# Editing a nanobody against a NifU domain protein

A phenylalanine on a target helix sat amid this binding site, with three nanobody side chains resting against it. The target was the NIF system FeS cluster assembly NifU N-terminal domain-containing protein from an unclassified Fromanvirus. Every structure and binding effect here is a computed best guess, and none was measured.

Target sequence: MSSLYQEVILDHFKNPRNHGLAEVFDAEGFAVSSVCGDEARVRLTVTAGGVRMTHEVTGCAISQAAASALSEALEGVPADDIPAVLSQFSGAVRGQETTLDGDAAAFSGVSKYPARIACALLAANAVKLAGNSFGYPLDS

Starting nanobody: QLQLVESGGGLVQAGGSMRLSCAASGTLEIIFMGWHRQAPGKQRELVAKIGPQNTIYDDSVKGRFTISRDNTKNTVYLQMNSLKVEDTAVYYCAAEVNIFTGETYWGQGTQVTVSS

Computed backbone of the complex, before any changes:
């Protein structure tokens, strides 16, 4: 495995960005992994400046780091663009070519570990559920 | 490699307290440290686990057990209060060292016996 991918993912685990659920929010999503029992809760706040995602994850290091990196990828993104960011993140985790920028791109390293794919996608699933309250069904 | 050395087990009366310690030595970076226990005839179960941002407890020990970590000594502690006979088990220190695989190193185990 590439040590560069591991270093980026470990940094997000140890120093999570946007960690801690915001008290004021527009939407909330909650996902539970049927594979490992990990839980992710996310809250979305939408302003003229775009989306802010806050999160709280109980689980392995990959699930916690993925929430952090995804929250960075979504920072300031228009609500209409959330599905595109989630699609790119899911693609990266599964080993597909994506145009994803920043630290979230390091999650392409997870594709070598099929057992970790569900963990890495947990927060993205929680965002999909939160997005349904904005009229953006993300169930596919 | 990583070595885990546990201490602090033994016999205690119900309602009493006991503190377990586990010192880690070696060159591997530790992701999580924690304690598991195995009662006679049962599977090994998580008791408590501590990472950089959060702590996880099994429901059966919440409010009675406290896990803590001394980063200067690379040592984890389990403070066990209000002990019950059902807490009787071999307690194992665990350290997770690989973010992708979840590779875990185990201590030798220490017996905790709670008498009524």
């Amino acid at each position: 495995m590439s040590s560069l991918y591991q270093e980026v993912i470990l940094d997000h685990f140890k120093n999570p960005r946007n960690h801690g659920l915001a008290e004021v929010f527009d939407a909330e999503g909650f996902a539970v992994s049927s594979v490992c029992g990990d839980e992710a809760r996310v809250r979305l706040t939408v302003t003229a400046g775009g989306v802010r995602m806050t999160h709280e994850v109980t689980g392995c290091a990959i699930s916690q780091a993925a929430a952090s990196a995804l929250s960075e990828a979504l920072e300031g993104v228009p609500a209409d663009d959330i599905p595109a960011v989630l699609s790119q993140f899911s693609g990266a985790v599964r080993g597909q070519e994506t145009t994803l920028d920043g630290d979230a791109a390091a999650f392409s390293g997870v594709s070598k570990y099929p057992a970790r794919i569900a963990c890495a996608l947990l927060a993205a699933n929680a965002v999909k559920l939160a997005g349904n309250s904005f009229g953006y069904p993300l169930d596919s | 490699q990583l070595q885990l050395v546990e201490s602090g087990g033994g016999l205690v009366q119900a309602g009493g307290s006991m503190r377990l310690s586990c010192a880690a030595s070696g060159t591997l970076e530790i992701i999580f440290m924690g304690w598991h226990r195995q009662a006679p005839g049962k599977q090994r179960e998580l008791v408590a686990k501590i990472g950089p941002q959060n702590t996880i407890y099994d429901d059966s020990v919440k409010g009675r057990f406290t896990i803590s970590r001394d980063n200067t000594k690379n040592t984890v502690y389990l403070q066990m209060n209000s002990l019950k006979v059902e807490d009787t088990a071999v307690y194992y220190c665990a350290a997770e060292v690989n973010i992708f695989t979840g590779e875990t190193y185990w201590g030798q185990g220490t017996q905790v016996t709670v008498s009524s």

Numbering is sequential along each chain, not by an antibody scheme. In the starting binder, I31 and F32 of CDR1 joined P52 of CDR2 around that phenylalanine, target F13. Binder E29 formed a salt bridge with target K14, while I99 and F100 of CDR3 covered a largely hydrophobic patch around target I9 and I62. Each design was made from the best one so far, called the baseline.

## 1. P52Y

Predicted affinity after P52Y stood above that of the starting design. Like proline, the tyrosine lay against target F13 and K14, and binder F100 gained contact with target Y5. The broader ring may have covered the phenylalanine and the lysine's hydrocarbon stem more fully. The edit was kept.

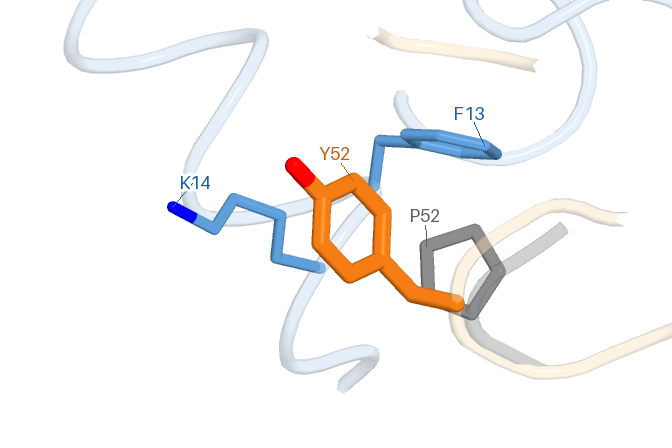
P52Y is shown with the old side chain in gray, the new one in orange, and target F13 and K14 in blue. Throughout, dashed lines are the polar contacts of just the one model drawn; some don't hold up in repeat predictions, and the text doesn't count them.

## 2. G102S

The binder bearing G102S was predicted to engage the target about as tightly as the baseline. This CDR3 glycine had grazed target R116, whereas serine hydrogen-bonded to it, and binder I99 picked up target L10. The new bond may only have repaid the cost of displacing water. Glycine stayed.

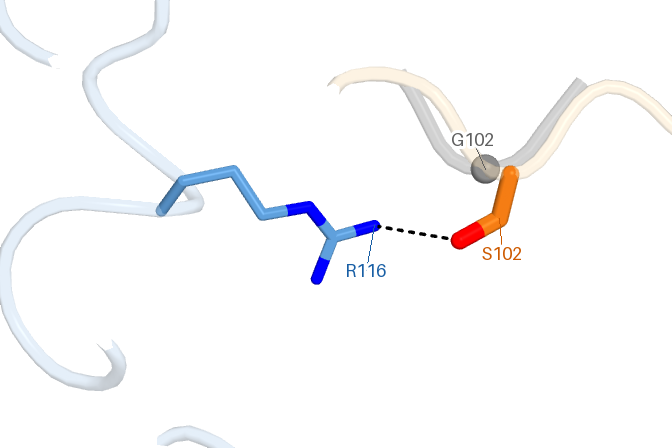
G102S is shown beside target R116.

## 3. I99N

With I99N, binding was expected to decrease sharply. Isoleucine had nestled among target Q6, I9, A61 and I62, but the variant could not be placed reliably. A polar amide probably suited this mostly nonpolar patch poorly, and the edit was dropped.

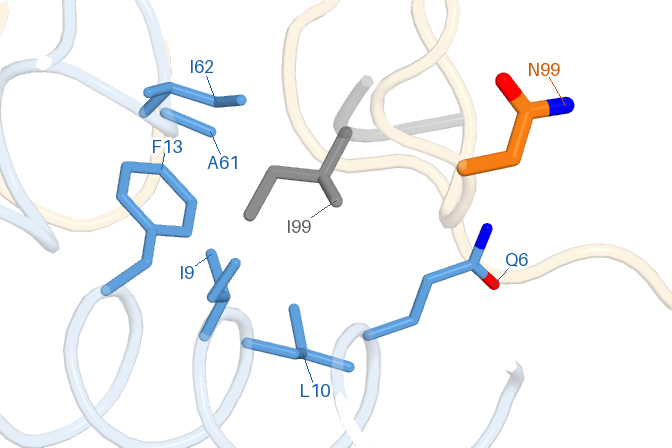
I99N is shown among target Q6, I9, L10, F13, A61 and I62.

## 4. N54S

The predicted effect of N54S was stronger binding. In CDR2, asparagine had only brushed target Q64, while the shorter serine made a hydrogen bond to it, perhaps because its hydroxyl sat at a better distance. Binder I99 also gained contact with target L10. The edit joined P52Y in the baseline.

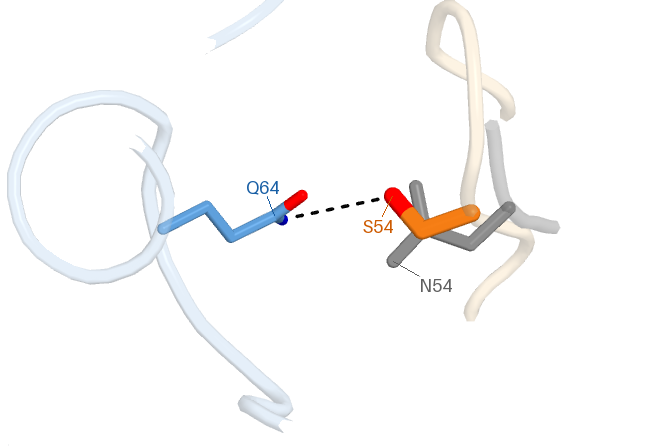
N54S is shown beside target Q64.

## 5. S54L

Judged against the baseline, the modelled effect of S54L was roughly neutral. Leucine traded the hydrogen bond for packing against target T58, G59 and Q64, and binder I99 lost target L10. The gains and losses plausibly cancelled, and serine remained.

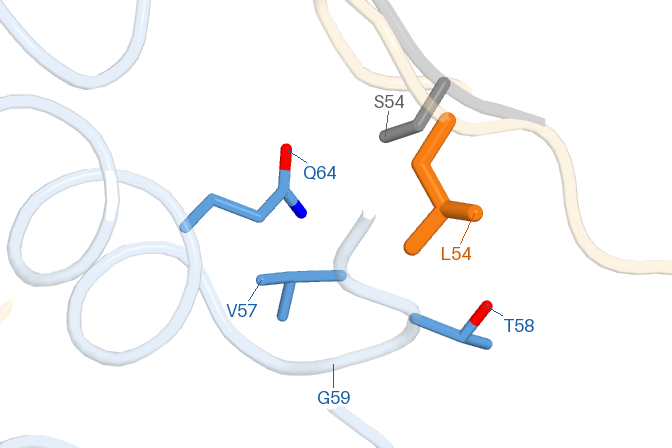
S54L is shown with target V57, T58, G59 and Q64.

## 6. F100L

F100L reduced predicted affinity. Leucine preserved the backbone hydrogen bond to target R116 and the contacts with Q6, V110 and Y113, but no longer reached I9 or I62. That shorter reach apparently outweighed gains elsewhere, including a hydrogen bond from binder N98 to target Q6. The edit was set aside.

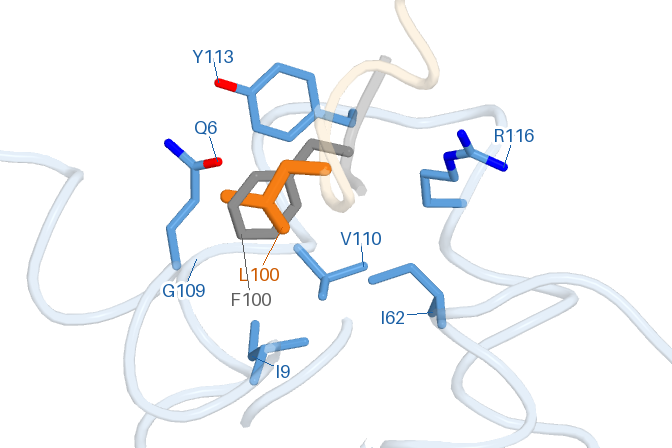
F100L is shown with target Q6, I9, I62, V110, Y113 and R116.

## 7. Y52L

Computed affinity after Y52L fell far below that of the baseline. Tyrosine had covered target F13 and K14, but the leucine design had no dependable binding pose, so its contacts could not explain the drop. A branched side chain may have been a poor substitute for a ring. Tyrosine stayed.

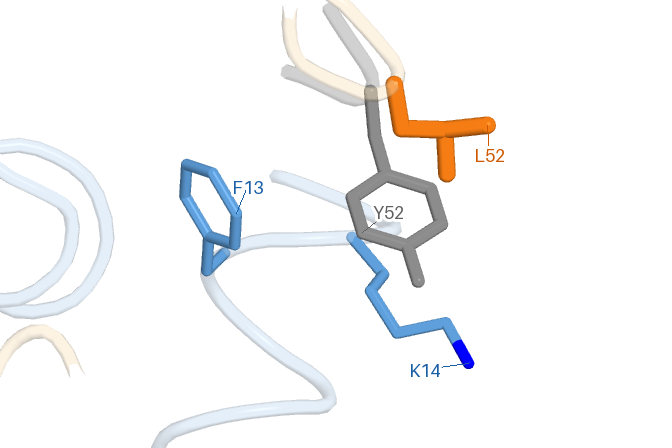
Y52L is shown laid onto the earlier design's pose, beside target F13 and K14.

## 8. F32P

The binder carrying F32P was predicted to hold the target far less tightly. Phenylalanine had spanned target F13, C60 and A61, and no trustworthy arrangement of the complex emerged without it. Proline removed the aromatic surface and may also have distorted the CDR1 backbone. The edit was discarded.

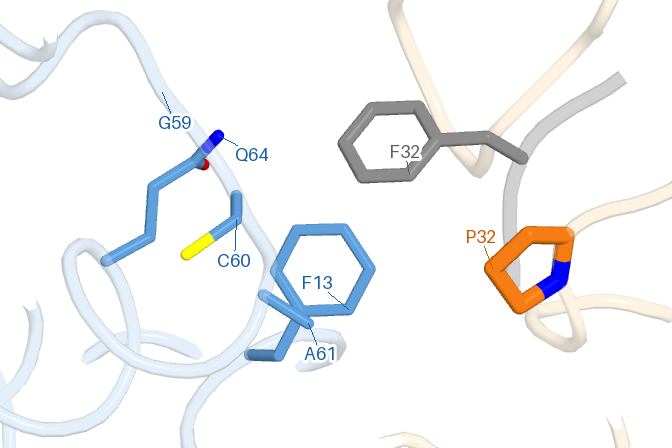
F32P is shown with target F13, G59, C60, A61 and Q64.

## 9. F100E

With F100E, binding was expected to decrease. Glutamate hydrogen-bonded to target Y5 and Q6 and kept the backbone bond to R116, but gave up the ring's contacts with I9, I62 and V110. New polar bonds seemingly could not replace that hydrophobic packing, and the baseline was unchanged.

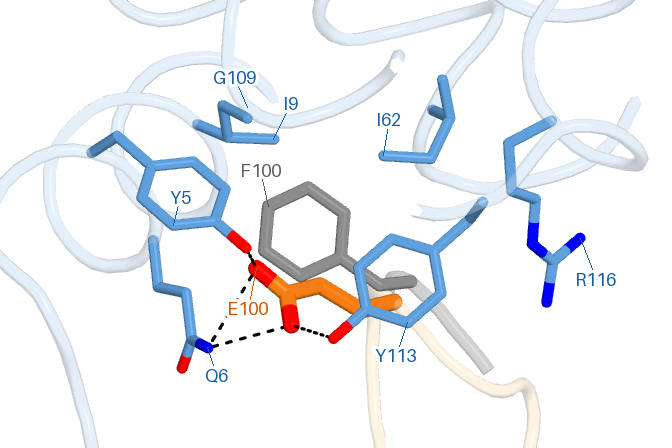
F100E is shown with target Y5, Q6, I9, I62, Y113 and R116.

## 10. F100Y

The computed effect of F100Y was tighter binding. Tyrosine retained phenylalanine's contacts with target Q6, I9, I62, V110 and Y113, plus the backbone bond to R116, while binder I99 lost target L10. The added hydroxyl had no evident partner, so the contacts did not explain the gain. The edit was carried forward.

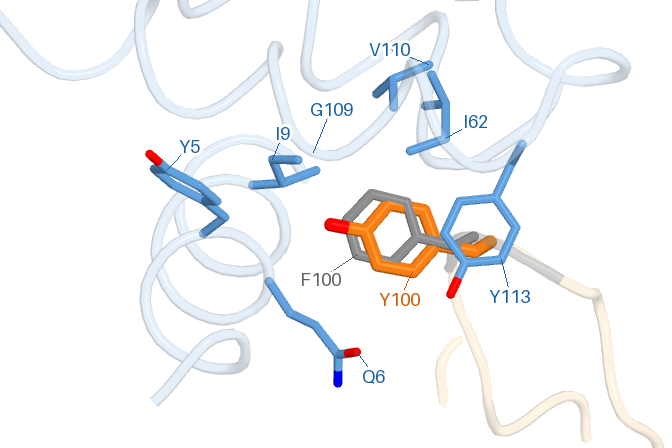
F100Y is shown with target Y5, Q6, I9, I62, V110 and Y113.

## 11. Y52M

Against the baseline, Y52M brought a reduction in predicted binding. Methionine touched target F13 and K14 just as tyrosine had, so the partners alone gave no explanation. A flexible chain may have fitted them less snugly than a flat ring. Tyrosine was retained.

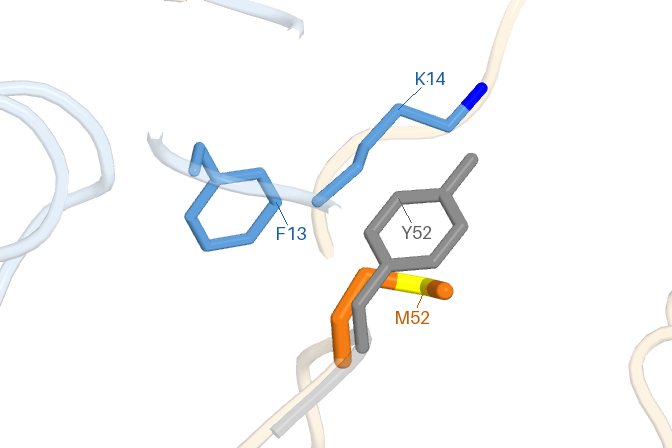
Y52M is shown beside target F13 and K14.

## 12. Q53V

Q53V enhanced modelled affinity. This CDR2 glutamine had touched target P16 and hydrogen-bonded to the backbone of K14. Valine lost the bond but rested against both P16 and H19 in a target loop. Compact nonpolar packing was perhaps worth more than a bond from a flexible side chain. The edit entered the baseline.

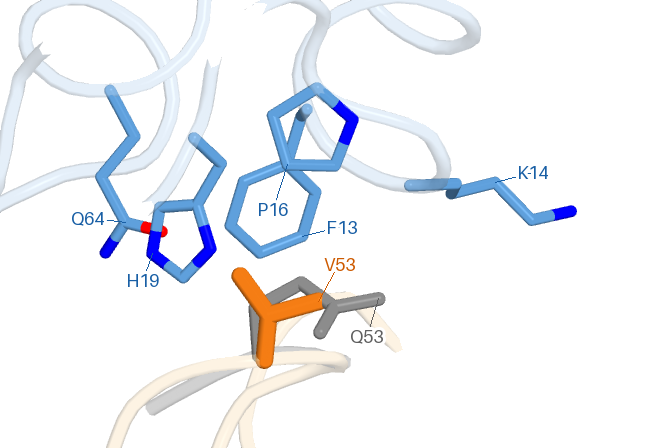
Q53V is shown with target F13, K14, P16, H19 and Q64.

## 13. T55Y

Predicted affinity after T55Y stood about level with that of the baseline. Neither side chain at this CDR2 position made lasting contact with the target, so the ring presumably had nothing to act on. Threonine stayed.

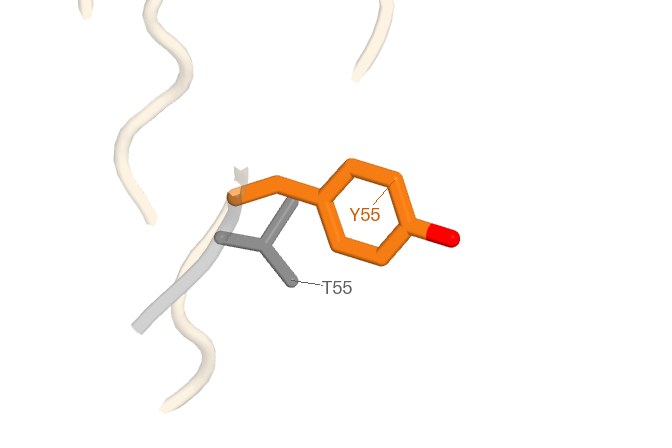
T55Y is shown with no target residue close enough to be drawn.

## 14. G51L

The binder bearing G51L was expected to engage the target much less tightly. Leucine pressed against target F13, which this CDR2 glycine had scarcely reached. However, binder F32 lost target C60 and A61, and binder S54 lost its hydrogen bond to target Q64. The added bulk probably pushed its neighbours out of place, and glycine was kept.

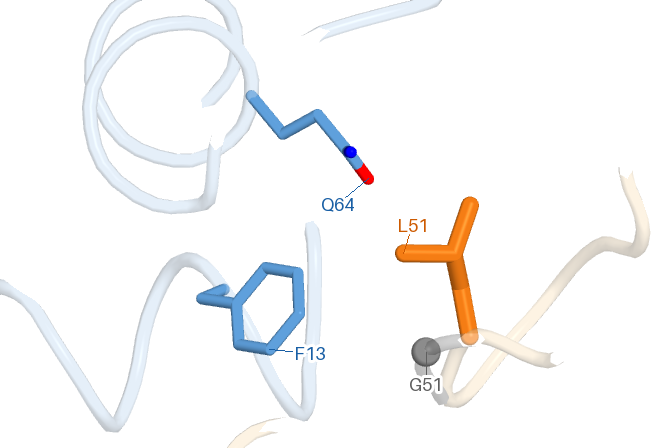
G51L is shown with target F13 and Q64.

## 15. I99T

With I99T, predicted binding decreased steeply. Isoleucine had contacted target Q6, I9, A61 and I62, whereas this design, like the asparagine one, yielded no reliable pose. Threonine branches as isoleucine does but is smaller and polar, suggesting that hydrophobic bulk mattered here. The edit was dropped.

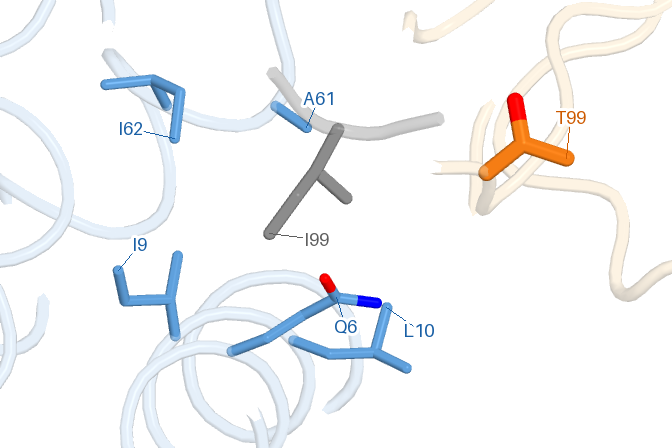
I99T is shown laid onto the earlier design's pose, with target Q6, I9, L10, A61 and I62.

## 16. F32Y

The expected effect of F32Y was weaker binding. Tyrosine stayed against target F13 and made hydrogen bonds to Q64 and the backbone of G59, but lost C60 and A61. Binder I56 also lost target T58, although CDR3 gained contacts. Accommodating the hydroxyl may have drawn the ring from a better position. Phenylalanine remained.

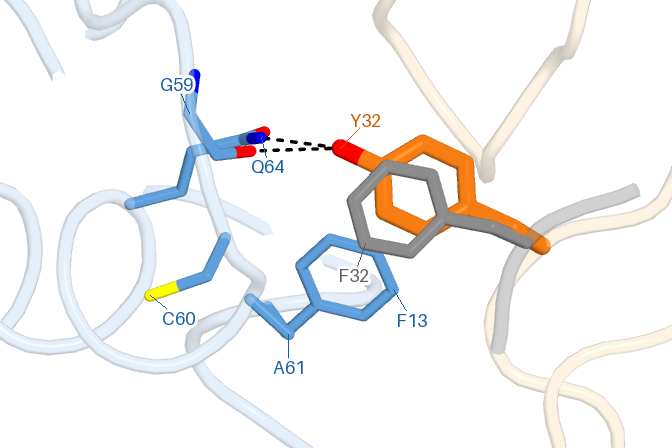
F32Y is shown with target F13, G59, C60, A61 and Q64.

## 17. Y100V

Judged against the baseline, the effect of Y100V was a reduction in computed binding. Valine kept target Q6, Y113 and the backbone bond to R116 and added M1, but lost I9, I62 and V110. Neighbouring contacts shifted too, with binder I99 exchanging target Q6 and I62 for L10 and F13. Valine was probably too short to span the patch, and tyrosine stayed.

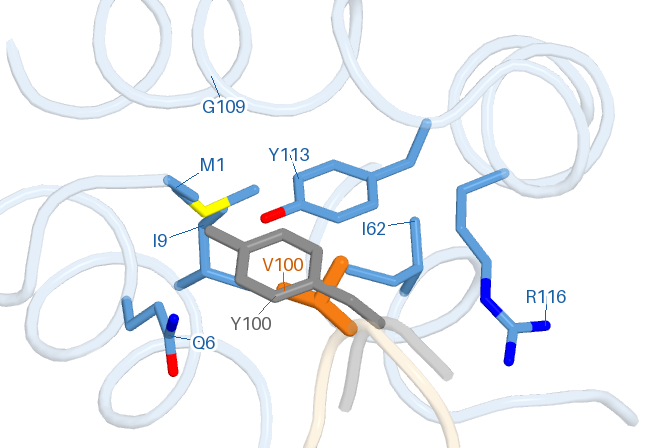
Y100V is shown with target M1, Q6, I9, I62, Y113 and R116.

## What this target wants from a binder

The best design was P52Y+Q53V+N54S+F100Y. It was predicted to bind far better than the starting nanobody, with moderate confidence in its modelled interface.

Final sequence: QLQLVESGGGLVQAGGSMRLSCAASGTLEIIFMGWHRQAPGKQRELVAKIGYVSTIYDDSVKGRFTISRDNTKNTVYLQMNSLKVEDTAVYYCAAEVNIYTGETYWGQGTQVTVSS

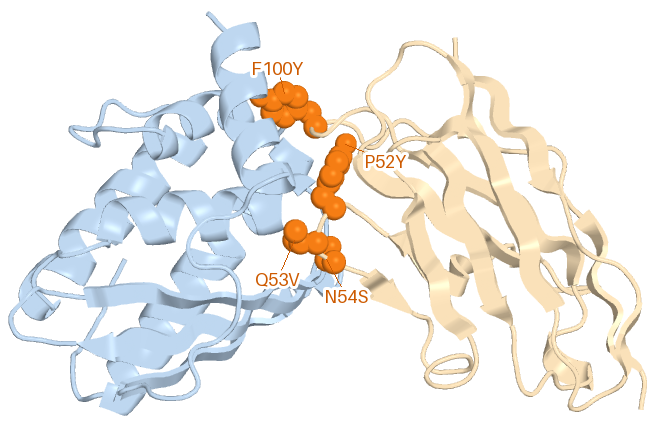
The final complex is shown with the target in pale blue, the binder in pale orange, and the side chains of P52Y+Q53V+N54S+F100Y as orange spheres.

The predictions favored hydrophobic coverage of two adjoining areas. Around target F13, they preferred phenylalanine at binder position 32 and tyrosine at 52, with glycine at 51 apparently leaving room for its neighbours. Over target I9 and I62, they preferred isoleucine at binder position 99 and an aromatic ring at 100, where tyrosine did best.

Around that core, they favored a compact nonpolar valine at binder position 53, against target P16 and H19. At binder position 54, a hydrogen-bonding serine and a packing leucine served about equally well beside target Q64. The salt bridge from binder E29 to target K14 persisted, but no edit tested its worth.

The predictions argued against small polar residues at binder position 99, nonaromatic replacements at 52 or 100, proline or tyrosine at 32, and bulk at 51. An extra hydrogen bond was no guarantee of better predicted binding: F100E and F32Y each added bonds, lost core packing and fared worse.